The target is an HPr domain-containing protein from Fusibacter.

Target sequence: MKFTINDAYGIHARVATQIVNLVDLYSGALILVVNGKRASGSSIIGLMQLETRKGDIVSLEYLKPMKNQFEFEKLLSKIIEG

Starting antibody Fv, numbered sequentially along each chain: VH: EVKLEESGGGLVQPGGSMKLSCAASGFNFGNQDMDWVRQSPEKGLEWVAEIYSKRRNYAIHYAESVKGRFTVSRDDSKSSVYLQMNSLRAEDTGIYYCSGKALDYWGQGTLVTVSA VL: QVVLTQSPGIMSASPGEKVTITCSASSSVYNMYWFQQKPGTSPKLWIYSTSKLVSGVPARFRGSGSGTSYSLTISRMEAEDAATYYCQQDDNLPETFGGGTKLEIK

Folding the sequences together gives this model.
Amino acid sequence: MKFTINDAYGIHARVATQIVNLVDLYSGALILVVNGKRASGSSIIGLMQLETRKGDIVSLEYLKPMKNQFEFEKLLSKIIEG
Amino acid sequence: EVKLEESGGGLVQPGGSMKLSCAASGFNFGNQDMDWVRQSPEKGLEWVAEIYSKRRNYAIHYAESVKGRFTVSRDDSKSSVYLQMNSLRAEDTGIYYCSGKALDYWGQGTLVTVSA
Amino acid sequence: QVVLTQSPGIMSASPGEKVTITCSASSSVYNMYWFQQKPGTSPKLWIYSTSKLVSGVPARFRGSGSGTSYSLTISRMEAEDAATYYCQQDDNLPETFGGGTKLEIK
């Protein structure tokens, strides 16, 4: 699934924290990919260093299976796309 | 090395009870959601029950076919999940597996036979 | 609940032959999982997120599909690929499995 960033400041600290907490809740291991840059969904600093802006497209690379992946992606969409 | 080992299966009469256990090792059991899945020649693979981790409030869900008769539980201090089966029926016969995460770890299974 | 219908139920393939197994869902789902099971063993997760191979699964396996139509493909059949394959969805509870496809080597 791909996500369009809606926050005016991209994936800033608050958004990055929400992402990391959601990934941890689902015991996930995944990479967010934006404009060819890659960051762990478990690293607040890494996510902020993607230097994203509104309108950027986020895609996911799962490193292992995730239970309830569709539910996770719906919740992630609410964080990233508002 | 991840290991899941089911036990407690055997022969039981219709209407009887049985408790299955699953002992886990090789991963952080307390952070993992756990499932019971059964397999029979007639129905194939069938999800039975799930119990979520502590951080997901130990939420529990059952297949409609077992609701009210089966109870899933876990003991994180023993890295174990259990399935209490009551009012057993012939159609409950099968191999019962415990499984973790997104069904990426499975035990070897324990056979439950419900027969008069 | 979502009913998963696999086709064919049983098939045979010669070494080197391309194999395609299908899984049809009674309503749209977003992800499909595939399991391999050999006699006397438990099922093993083989493909997740529709197209992602579990670590150690040979590159000749591919998963594809969307909506109500999904498939597992083996580009070149090997003897070790003989097994029963199950599709599974966890999009809509309860989680459901397909009836299985028994793949035999000729």

Every structure and outcome here is computed rather than measured, and real binding may differ.

## Round 1: Heavy 104

What does changing heavy aspartate 104 to lysine do to affinity for the target?

Prediction: It lowers it sharply.

Asp104, in CDR-H3, only grazes target Pro65, yet with lysine the model cannot place the binder confidently. So small a contact hardly explains the loss. Reversing the charge may disturb the loop or repel the target's nearby lysines. The starting design remains the parent.

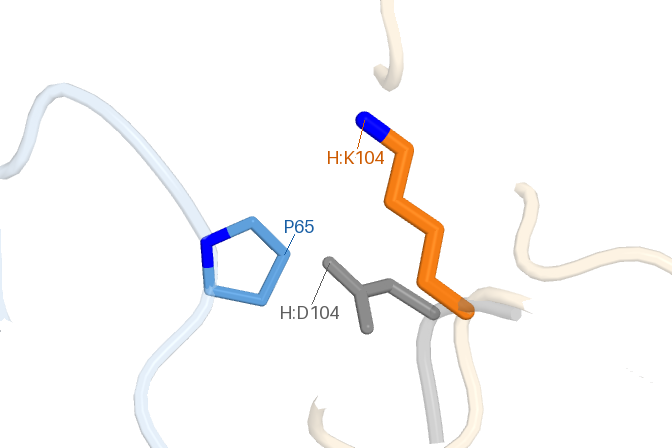
Heavy aspartate 104 to lysine near target Pro65, with the old side chain gray, the new one orange and the target's residues blue. Dashes in these pictures mark polar contacts in a single prediction; the text goes by what most predictions agree on, which may be fewer bonds.

## Round 2: Heavy 55 and 104

If the binder carried heavy arginine 55 to leucine and heavy aspartate 104 to glutamate, would its binding get stronger?

Prediction: No, binding would stay about the same.

Arg55, in CDR-H2, forms a salt bridge with target Asp24 and hydrogen bonds to that residue's backbone and to Ser27. Leucine gives these up and merely brushes the patch, while Glu104 keeps its charge and rests against target Pro65. Either the changes offset each other or neither matters much. Neither is kept.

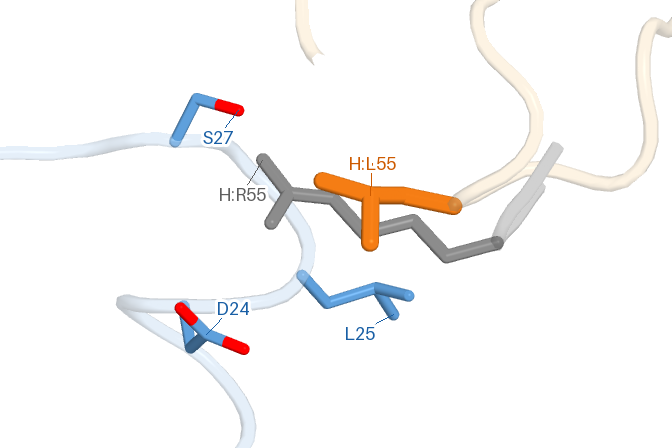
Heavy arginine 55 to leucine beside target Asp24, Leu25 and Ser27.

## Round 3: Heavy 52, light 30 and 49

Might heavy tyrosine 52 to valine, light tyrosine 30 to leucine and light serine 49 to threonine make this a weaker binder?

Prediction: Yes, a much weaker binder.

In the parent, heavy Tyr52 hydrogen bonds to target Asn68, light Tyr30 lies against Phe70, and light Ser49 hydrogen bonds to Gln69. The variant has no reliable pose. Losing two aromatic rings is a plausible cause, but the substitutions cannot be judged separately, and all are dropped.

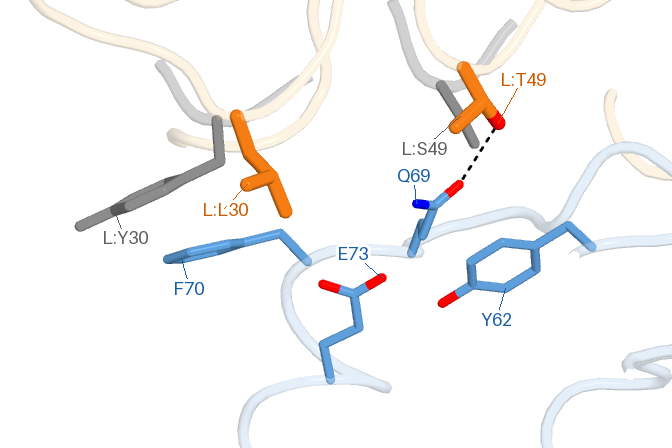
Light tyrosine 30 to leucine and serine 49 to threonine near target Gln69, Phe70 and Glu73.

## Round 4: Heavy 32

Does binding rise after heavy glutamine 32 to glutamate?

Prediction: Yes, it rises.

Gln32, in CDR-H1, makes only glancing contact with target Ser27. Glutamate is similar in size and also comes just within reach of target Lys64. No salt bridge appears, so the gain may reflect a longer-range attraction to that lysine. This variant becomes the parent.

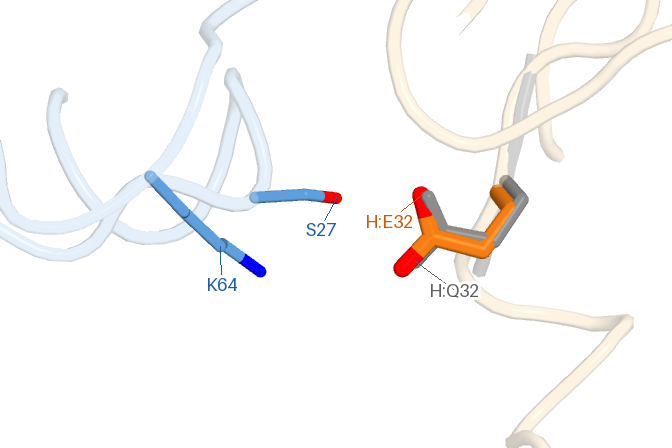
Heavy glutamine 32 to glutamate near target Ser27 and Lys64.

## Round 5: Heavy 55, light 90 and 95

What do heavy arginine 55 to leucine, light aspartate 90 to glutamate and light glutamate 95 to glutamine do to affinity?

Prediction: They raise it.

In CDR-L3, the longer Glu90 keeps the hydrogen bond to target Asn68's backbone and adds packing against Lys67. Gln95 surrenders a salt bridge to that lysine, and heavy Leu55 again gives up the bonds to target Asp24 and Ser27.

Salt bridges evidently do not all pay their way. With heavy Asp35 and Glu50 already pairing with target Lys67, another acid may be surplus. No single substitution can claim the gain, and all three enter the parent.

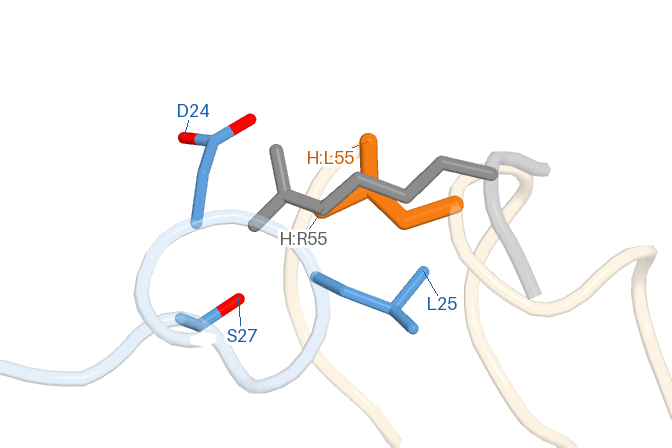
Heavy arginine 55 to leucine, shown with target Asp24, Leu25 and Ser27.

## Round 6: Light 48, 49 and 90

If the light chain carried tyrosine 48 to isoleucine, serine 49 to lysine and glutamate 90 to tyrosine, would binding get stronger?

Prediction: No, it would weaken greatly instead.

Framework Tyr48 covers target Lys64 and Pro65, while Ser49 bonds to Gln69 and Glu90 to the backbone of Asn68. The variant yields no trustworthy complex. Removing a flat ring while enlarging two polar side chains could spoil the fit in several ways. The parent stands.

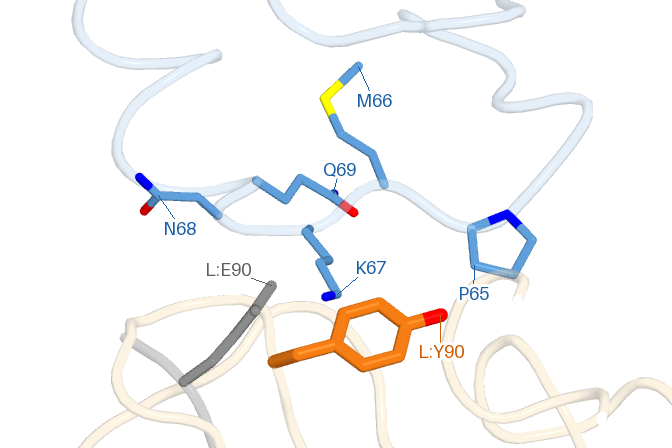
Light glutamate 90 to tyrosine beside the target stretch from Pro65 to Gln69.

## Round 7: Light 30 and 48

Might light tyrosine 30 to valine and light tyrosine 48 to tryptophan make this a weaker binder?

Prediction: Yes, a far weaker one.

Tyr30, in CDR-L1, now packs against target Met1 and Phe70 and hydrogen bonds to Glu73 and the Met1 backbone. Valine has neither its reach nor its hydroxyl, and tryptophan may fit poorly where Tyr48 meets target Lys64 and Pro65. With the pose uncertain, either could be responsible. Both tyrosines stay.

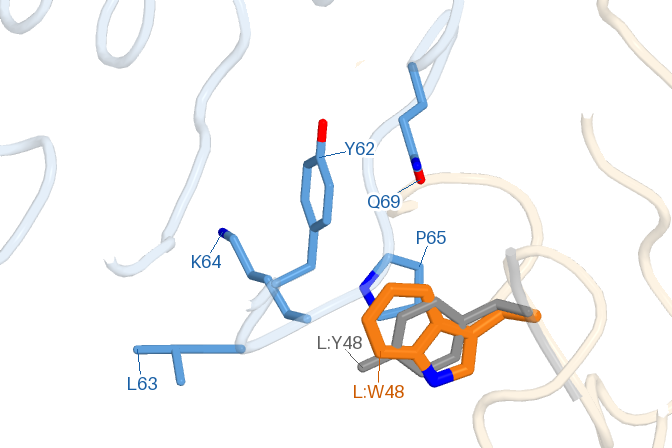
Light tyrosine 48 to tryptophan near target Lys64, Pro65 and Gln69.

## Round 8: Heavy 33

Does binding rise after heavy aspartate 33 to phenylalanine?

Prediction: No, it falls.

Asp33, in CDR-H1, sits against target Lys67. Phenylalanine keeps that contact and adds target Tyr26, but heavy Tyr52 loses its packing with Lys67 and heavy Arg56 its packing with Tyr26. Despite new contacts from heavy Glu32, Leu55 and Arg56, the ring seems to displace useful neighbours, and it removes an acid beside a lysine. Asp33 stays.

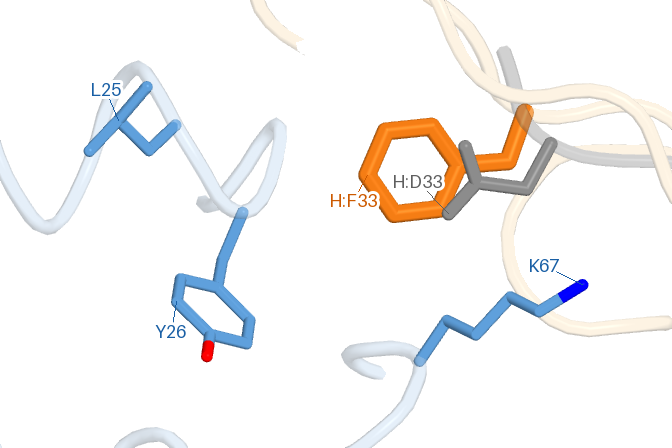
Heavy aspartate 33 to phenylalanine among target Leu25, Tyr26 and Lys67.

## Round 9: Heavy 35

What does heavy aspartate 35 to alanine do to affinity?

Prediction: It lowers it steeply.

Asp35, in CDR-H1, forms a salt bridge with target Lys67. Alanine cannot pair with a charge, and the model no longer settles on a pose. This lone substitution suggests that the bridge anchors the interface. The parent is unchanged.

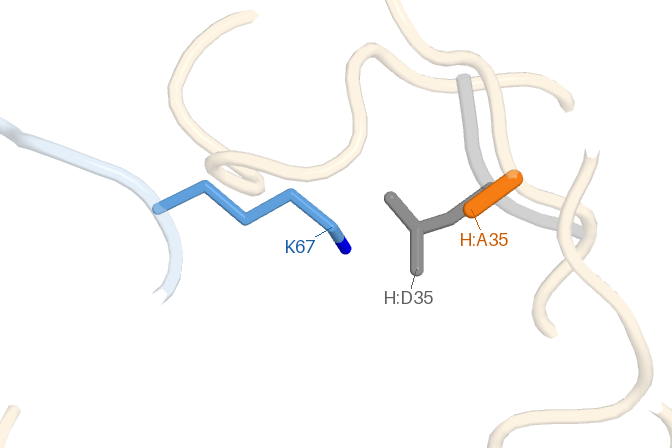
Heavy aspartate 35 to alanine by target Lys67, with the variant laid onto the parent's pose.

## Round 10: Heavy 104, light 90 and 95

With heavy aspartate 104 to serine, light glutamate 90 to aspartate and light glutamine 95 to glutamate, would binding get stronger?

Prediction: No, it would become much weaker.

The light chain returns to its starting state, regaining the Glu95 salt bridge to target Lys67 but losing position 90's packing there. Heavy Ser104 skims target Pro65 just as aspartate does. These contacts explain little of so large a drop. Alongside rounds 1 and 2, it hints that heavy 104 needs an acid, though the reversions may contribute. Nothing is kept.

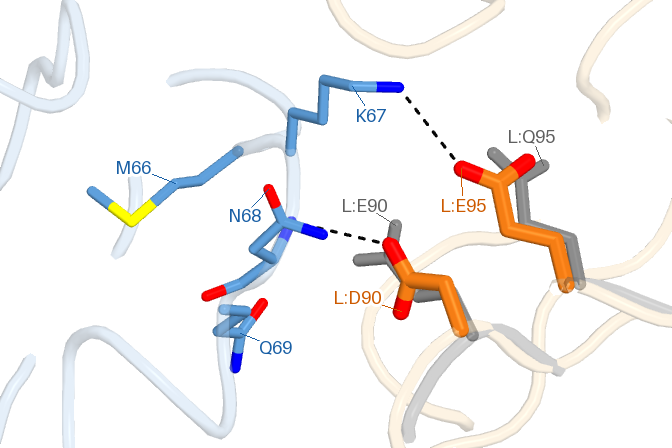
Light glutamate 90 to aspartate and glutamine 95 to glutamate near target Lys67 and Asn68.

## Round 11: Heavy 56

Might heavy arginine 56 to tryptophan make this a weaker binder?

Prediction: Yes, considerably weaker.

Arg56, in CDR-H2, lies along target Leu25 and Tyr26 and forms a salt bridge with Glu71. Tryptophan offers a packing surface but is rigid and uncharged, and the variant has no dependable pose. The site probably needs arginine's combination of flexible stem and charged tip, so Arg56 stays.

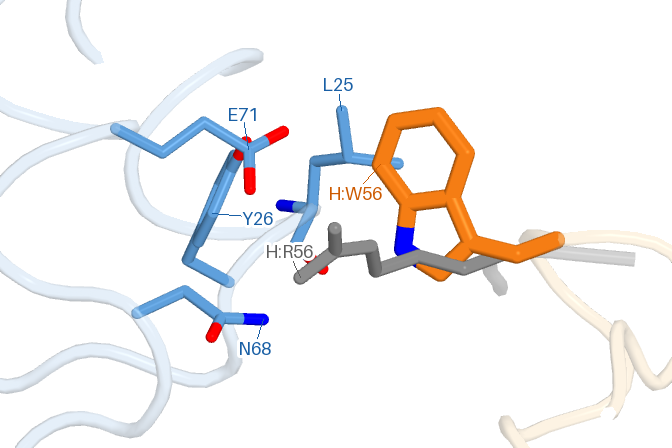
Heavy arginine 56 to tryptophan near target Leu25, Tyr26 and Glu71, with the variant laid onto the parent's pose.

## Round 12: Heavy 32

Does binding rise after heavy glutamate 32 to aspartate?

Prediction: No, it stays roughly flat.

The shorter acid loses glutamate's faint contacts with target Ser27 and Lys64 and makes no consistent new ones. Since that costs little, the benefit in round 4 probably comes from charge rather than touch. The parent keeps Glu32.

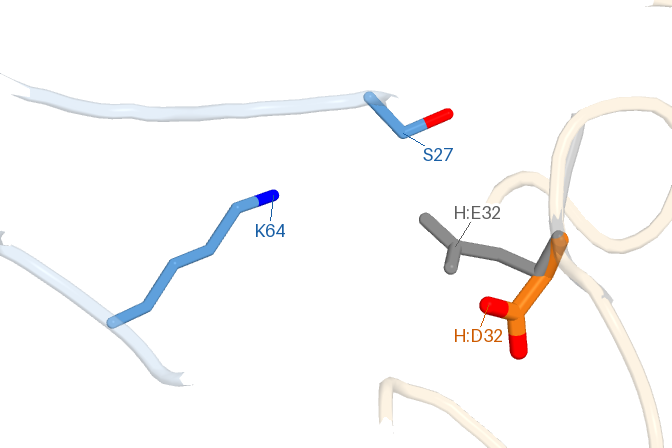
Heavy glutamate 32 to aspartate near target Ser27 and Lys64.

## Round 13: Heavy 55

What does heavy leucine 55 to threonine do to affinity?

Prediction: It lowers it.

Leucine only brushes target Asp24, Leu25 and Ser27, whereas threonine packs against Leu25. The contacts do not explain the decline, although threonine's branching near the backbone might suit this loop less well. Leu55 is retained.

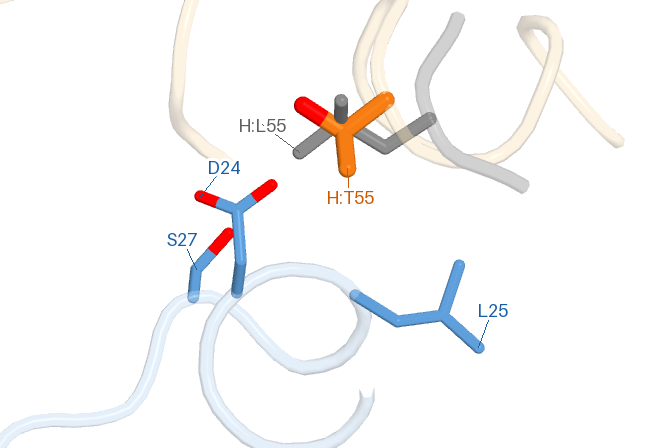
Heavy leucine 55 to threonine beside target Asp24, Leu25 and Ser27.

## Round 14: Heavy 35

If the binder carried heavy aspartate 35 to glutamate, would its binding get stronger?

Prediction: No, it would weaken drastically.

Glutamate preserves the charge that pairs with target Lys67, yet, as with alanine, no convincing pose emerges. The salt bridge apparently depends on geometry too, and one extra methylene may misplace the carboxylate. Asp35 stays.

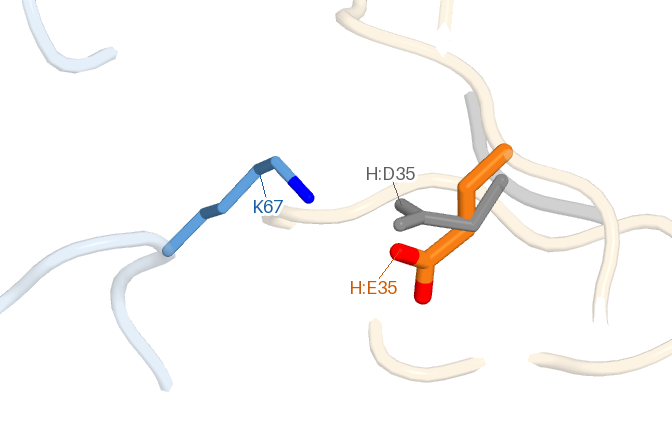
Heavy aspartate 35 to glutamate by target Lys67, with the variant laid onto the parent's pose.

## Round 15: Heavy 31 and 50

Might heavy asparagine 31 to threonine and heavy glutamate 50 to glutamine make this a weaker binder?

Prediction: Yes, weaker by a wide margin.

Asn31 bonds to target Ser27 through its backbone, which threonine could also do. Glu50, in CDR-H2, forms a salt bridge with target Lys67, which glutamine cannot. The lost charge is therefore the likelier reason that the pose becomes uncertain, though the pair is not separated. Both are discarded.

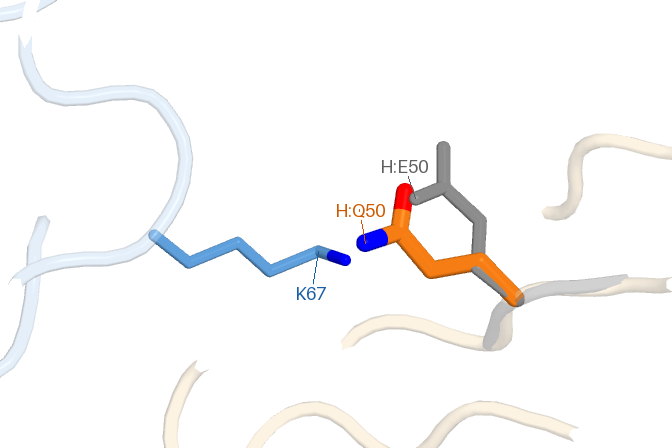
Heavy glutamate 50 to glutamine by target Lys67, with the variant laid onto the parent's pose.

## Round 16: Heavy 52

Does binding rise after heavy tyrosine 52 to asparagine?

Prediction: No, it falls a long way.

Tyr52, in CDR-H2, packs against target Lys67 and hydrogen bonds to Asn68. Asparagine loses that bond and scarcely reaches the lysine. Polarity alone seems insufficient without the ring's surface and length, which valine also lacks in round 3. Tyr52 stays.

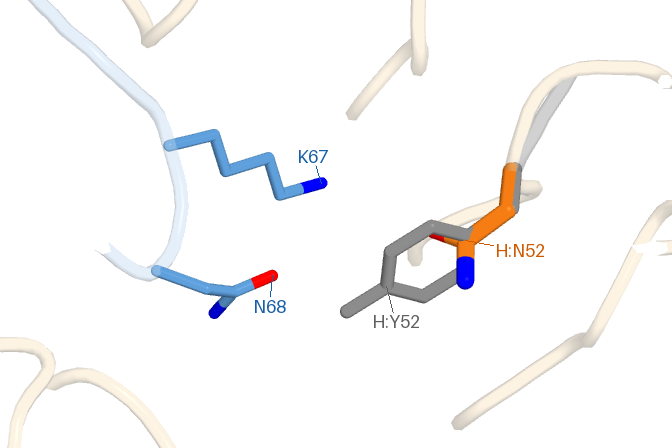
Heavy tyrosine 52 to asparagine near target Lys67 and Asn68.

## Round 17: Heavy 31 and 101

What do heavy asparagine 31 to lysine and heavy lysine 101 to glycine do to affinity?

Prediction: They raise it.

Lys31, in CDR-H1, keeps the backbone hydrogen bond to target Ser27 and adds a salt bridge with Asp24. In CDR-H3, Lys101 holds a positive charge close to target Lys64; glycine removes it and lightly touches Pro65. A new attraction and a relieved repulsion could both help, in unknown shares. This variant becomes the parent.

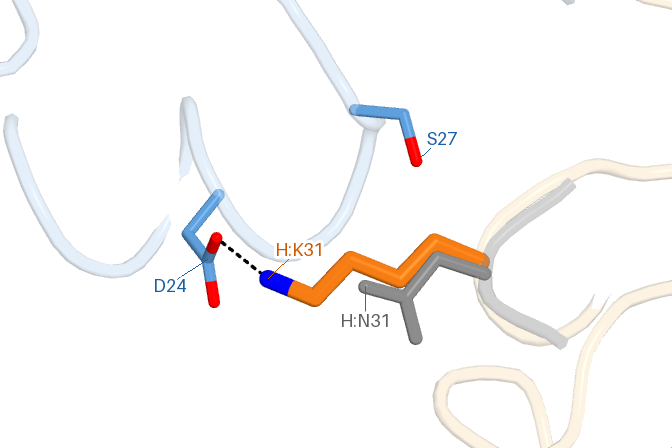
Heavy asparagine 31 to lysine near target Asp24 and Ser27.

## Round 18: Light 90

If the binder carried light glutamate 90 to asparagine, would its binding get stronger?

Prediction: No, binding would stay about the same.

Asparagine still packs against target Lys67 and bonds to Asn68, now through its own backbone too, but loses the bond to Gln69's backbone. Heavy Leu55 and light Tyr30 gain some packing while heavy Asp33 loses some. Charge appears dispensable at light 90 when packing and hydrogen bonding persist. The parent keeps Glu90.

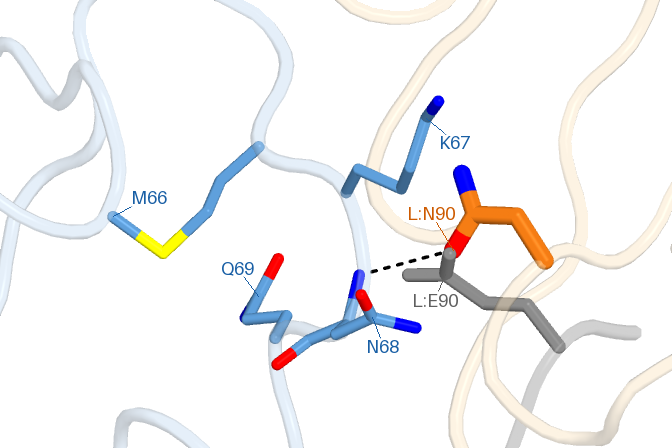
Light glutamate 90 to asparagine beside target Lys67, Asn68 and Gln69.

## What the target wants

The best design comes from round 17, with a confidently modelled interface and predicted binding far better than the start. It carries heavy Lys31, Glu32, Leu55 and Gly101, and light Glu90 and Gln95.

Final sequence: VH: EVKLEESGGGLVQPGGSMKLSCAASGFNFGKEDMDWVRQSPEKGLEWVAEIYSKLRNYAIHYAESVKGRFTVSRDDSKSSVYLQMNSLRAEDTGIYYCSGGALDYWGQGTLVTVSA VL: QVVLTQSPGIMSASPGEKVTITCSASSSVYNMYWFQQKPGTSPKLWIYSTSKLVSGVPARFRGSGSGTSYSLTISRMEAEDAATYYCQQEDNLPQTFGGGTKLEIK

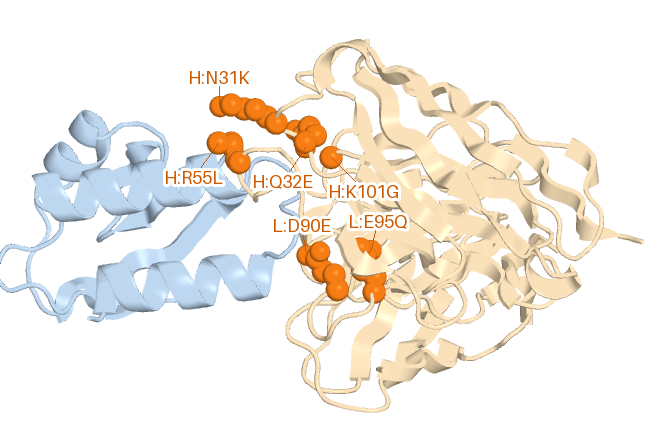
The final complex, with the target pale blue, the binder pale orange and side chains that differ from the start as orange spheres.

The predictions favor a binder built around target Lys67. Heavy Asp35, at exactly that length, and probably Glu50 supply its charge partners, while heavy Tyr52, Asp33 and Ala102 pack around it. Light 90 accepts glutamate or asparagine, bonding to the target's backbone at Asn68.

Around this centre, they favor heavy Arg56 facing target Glu71 and an acid at heavy 32. An acid at heavy 104, lysine at heavy 31 and no positive charge at heavy 101 also look preferable, though that evidence comes mostly from combined substitutions. The same caution applies to keeping light Tyr48 over target Pro65, Tyr30 against Phe70 and Ser49 beside Gln69.

They argue against bulky rings at heavy 33 or 56, a smaller residue at heavy 52, threonine at heavy 55, lysine at heavy 104, and either removing or lengthening the acid at heavy 35.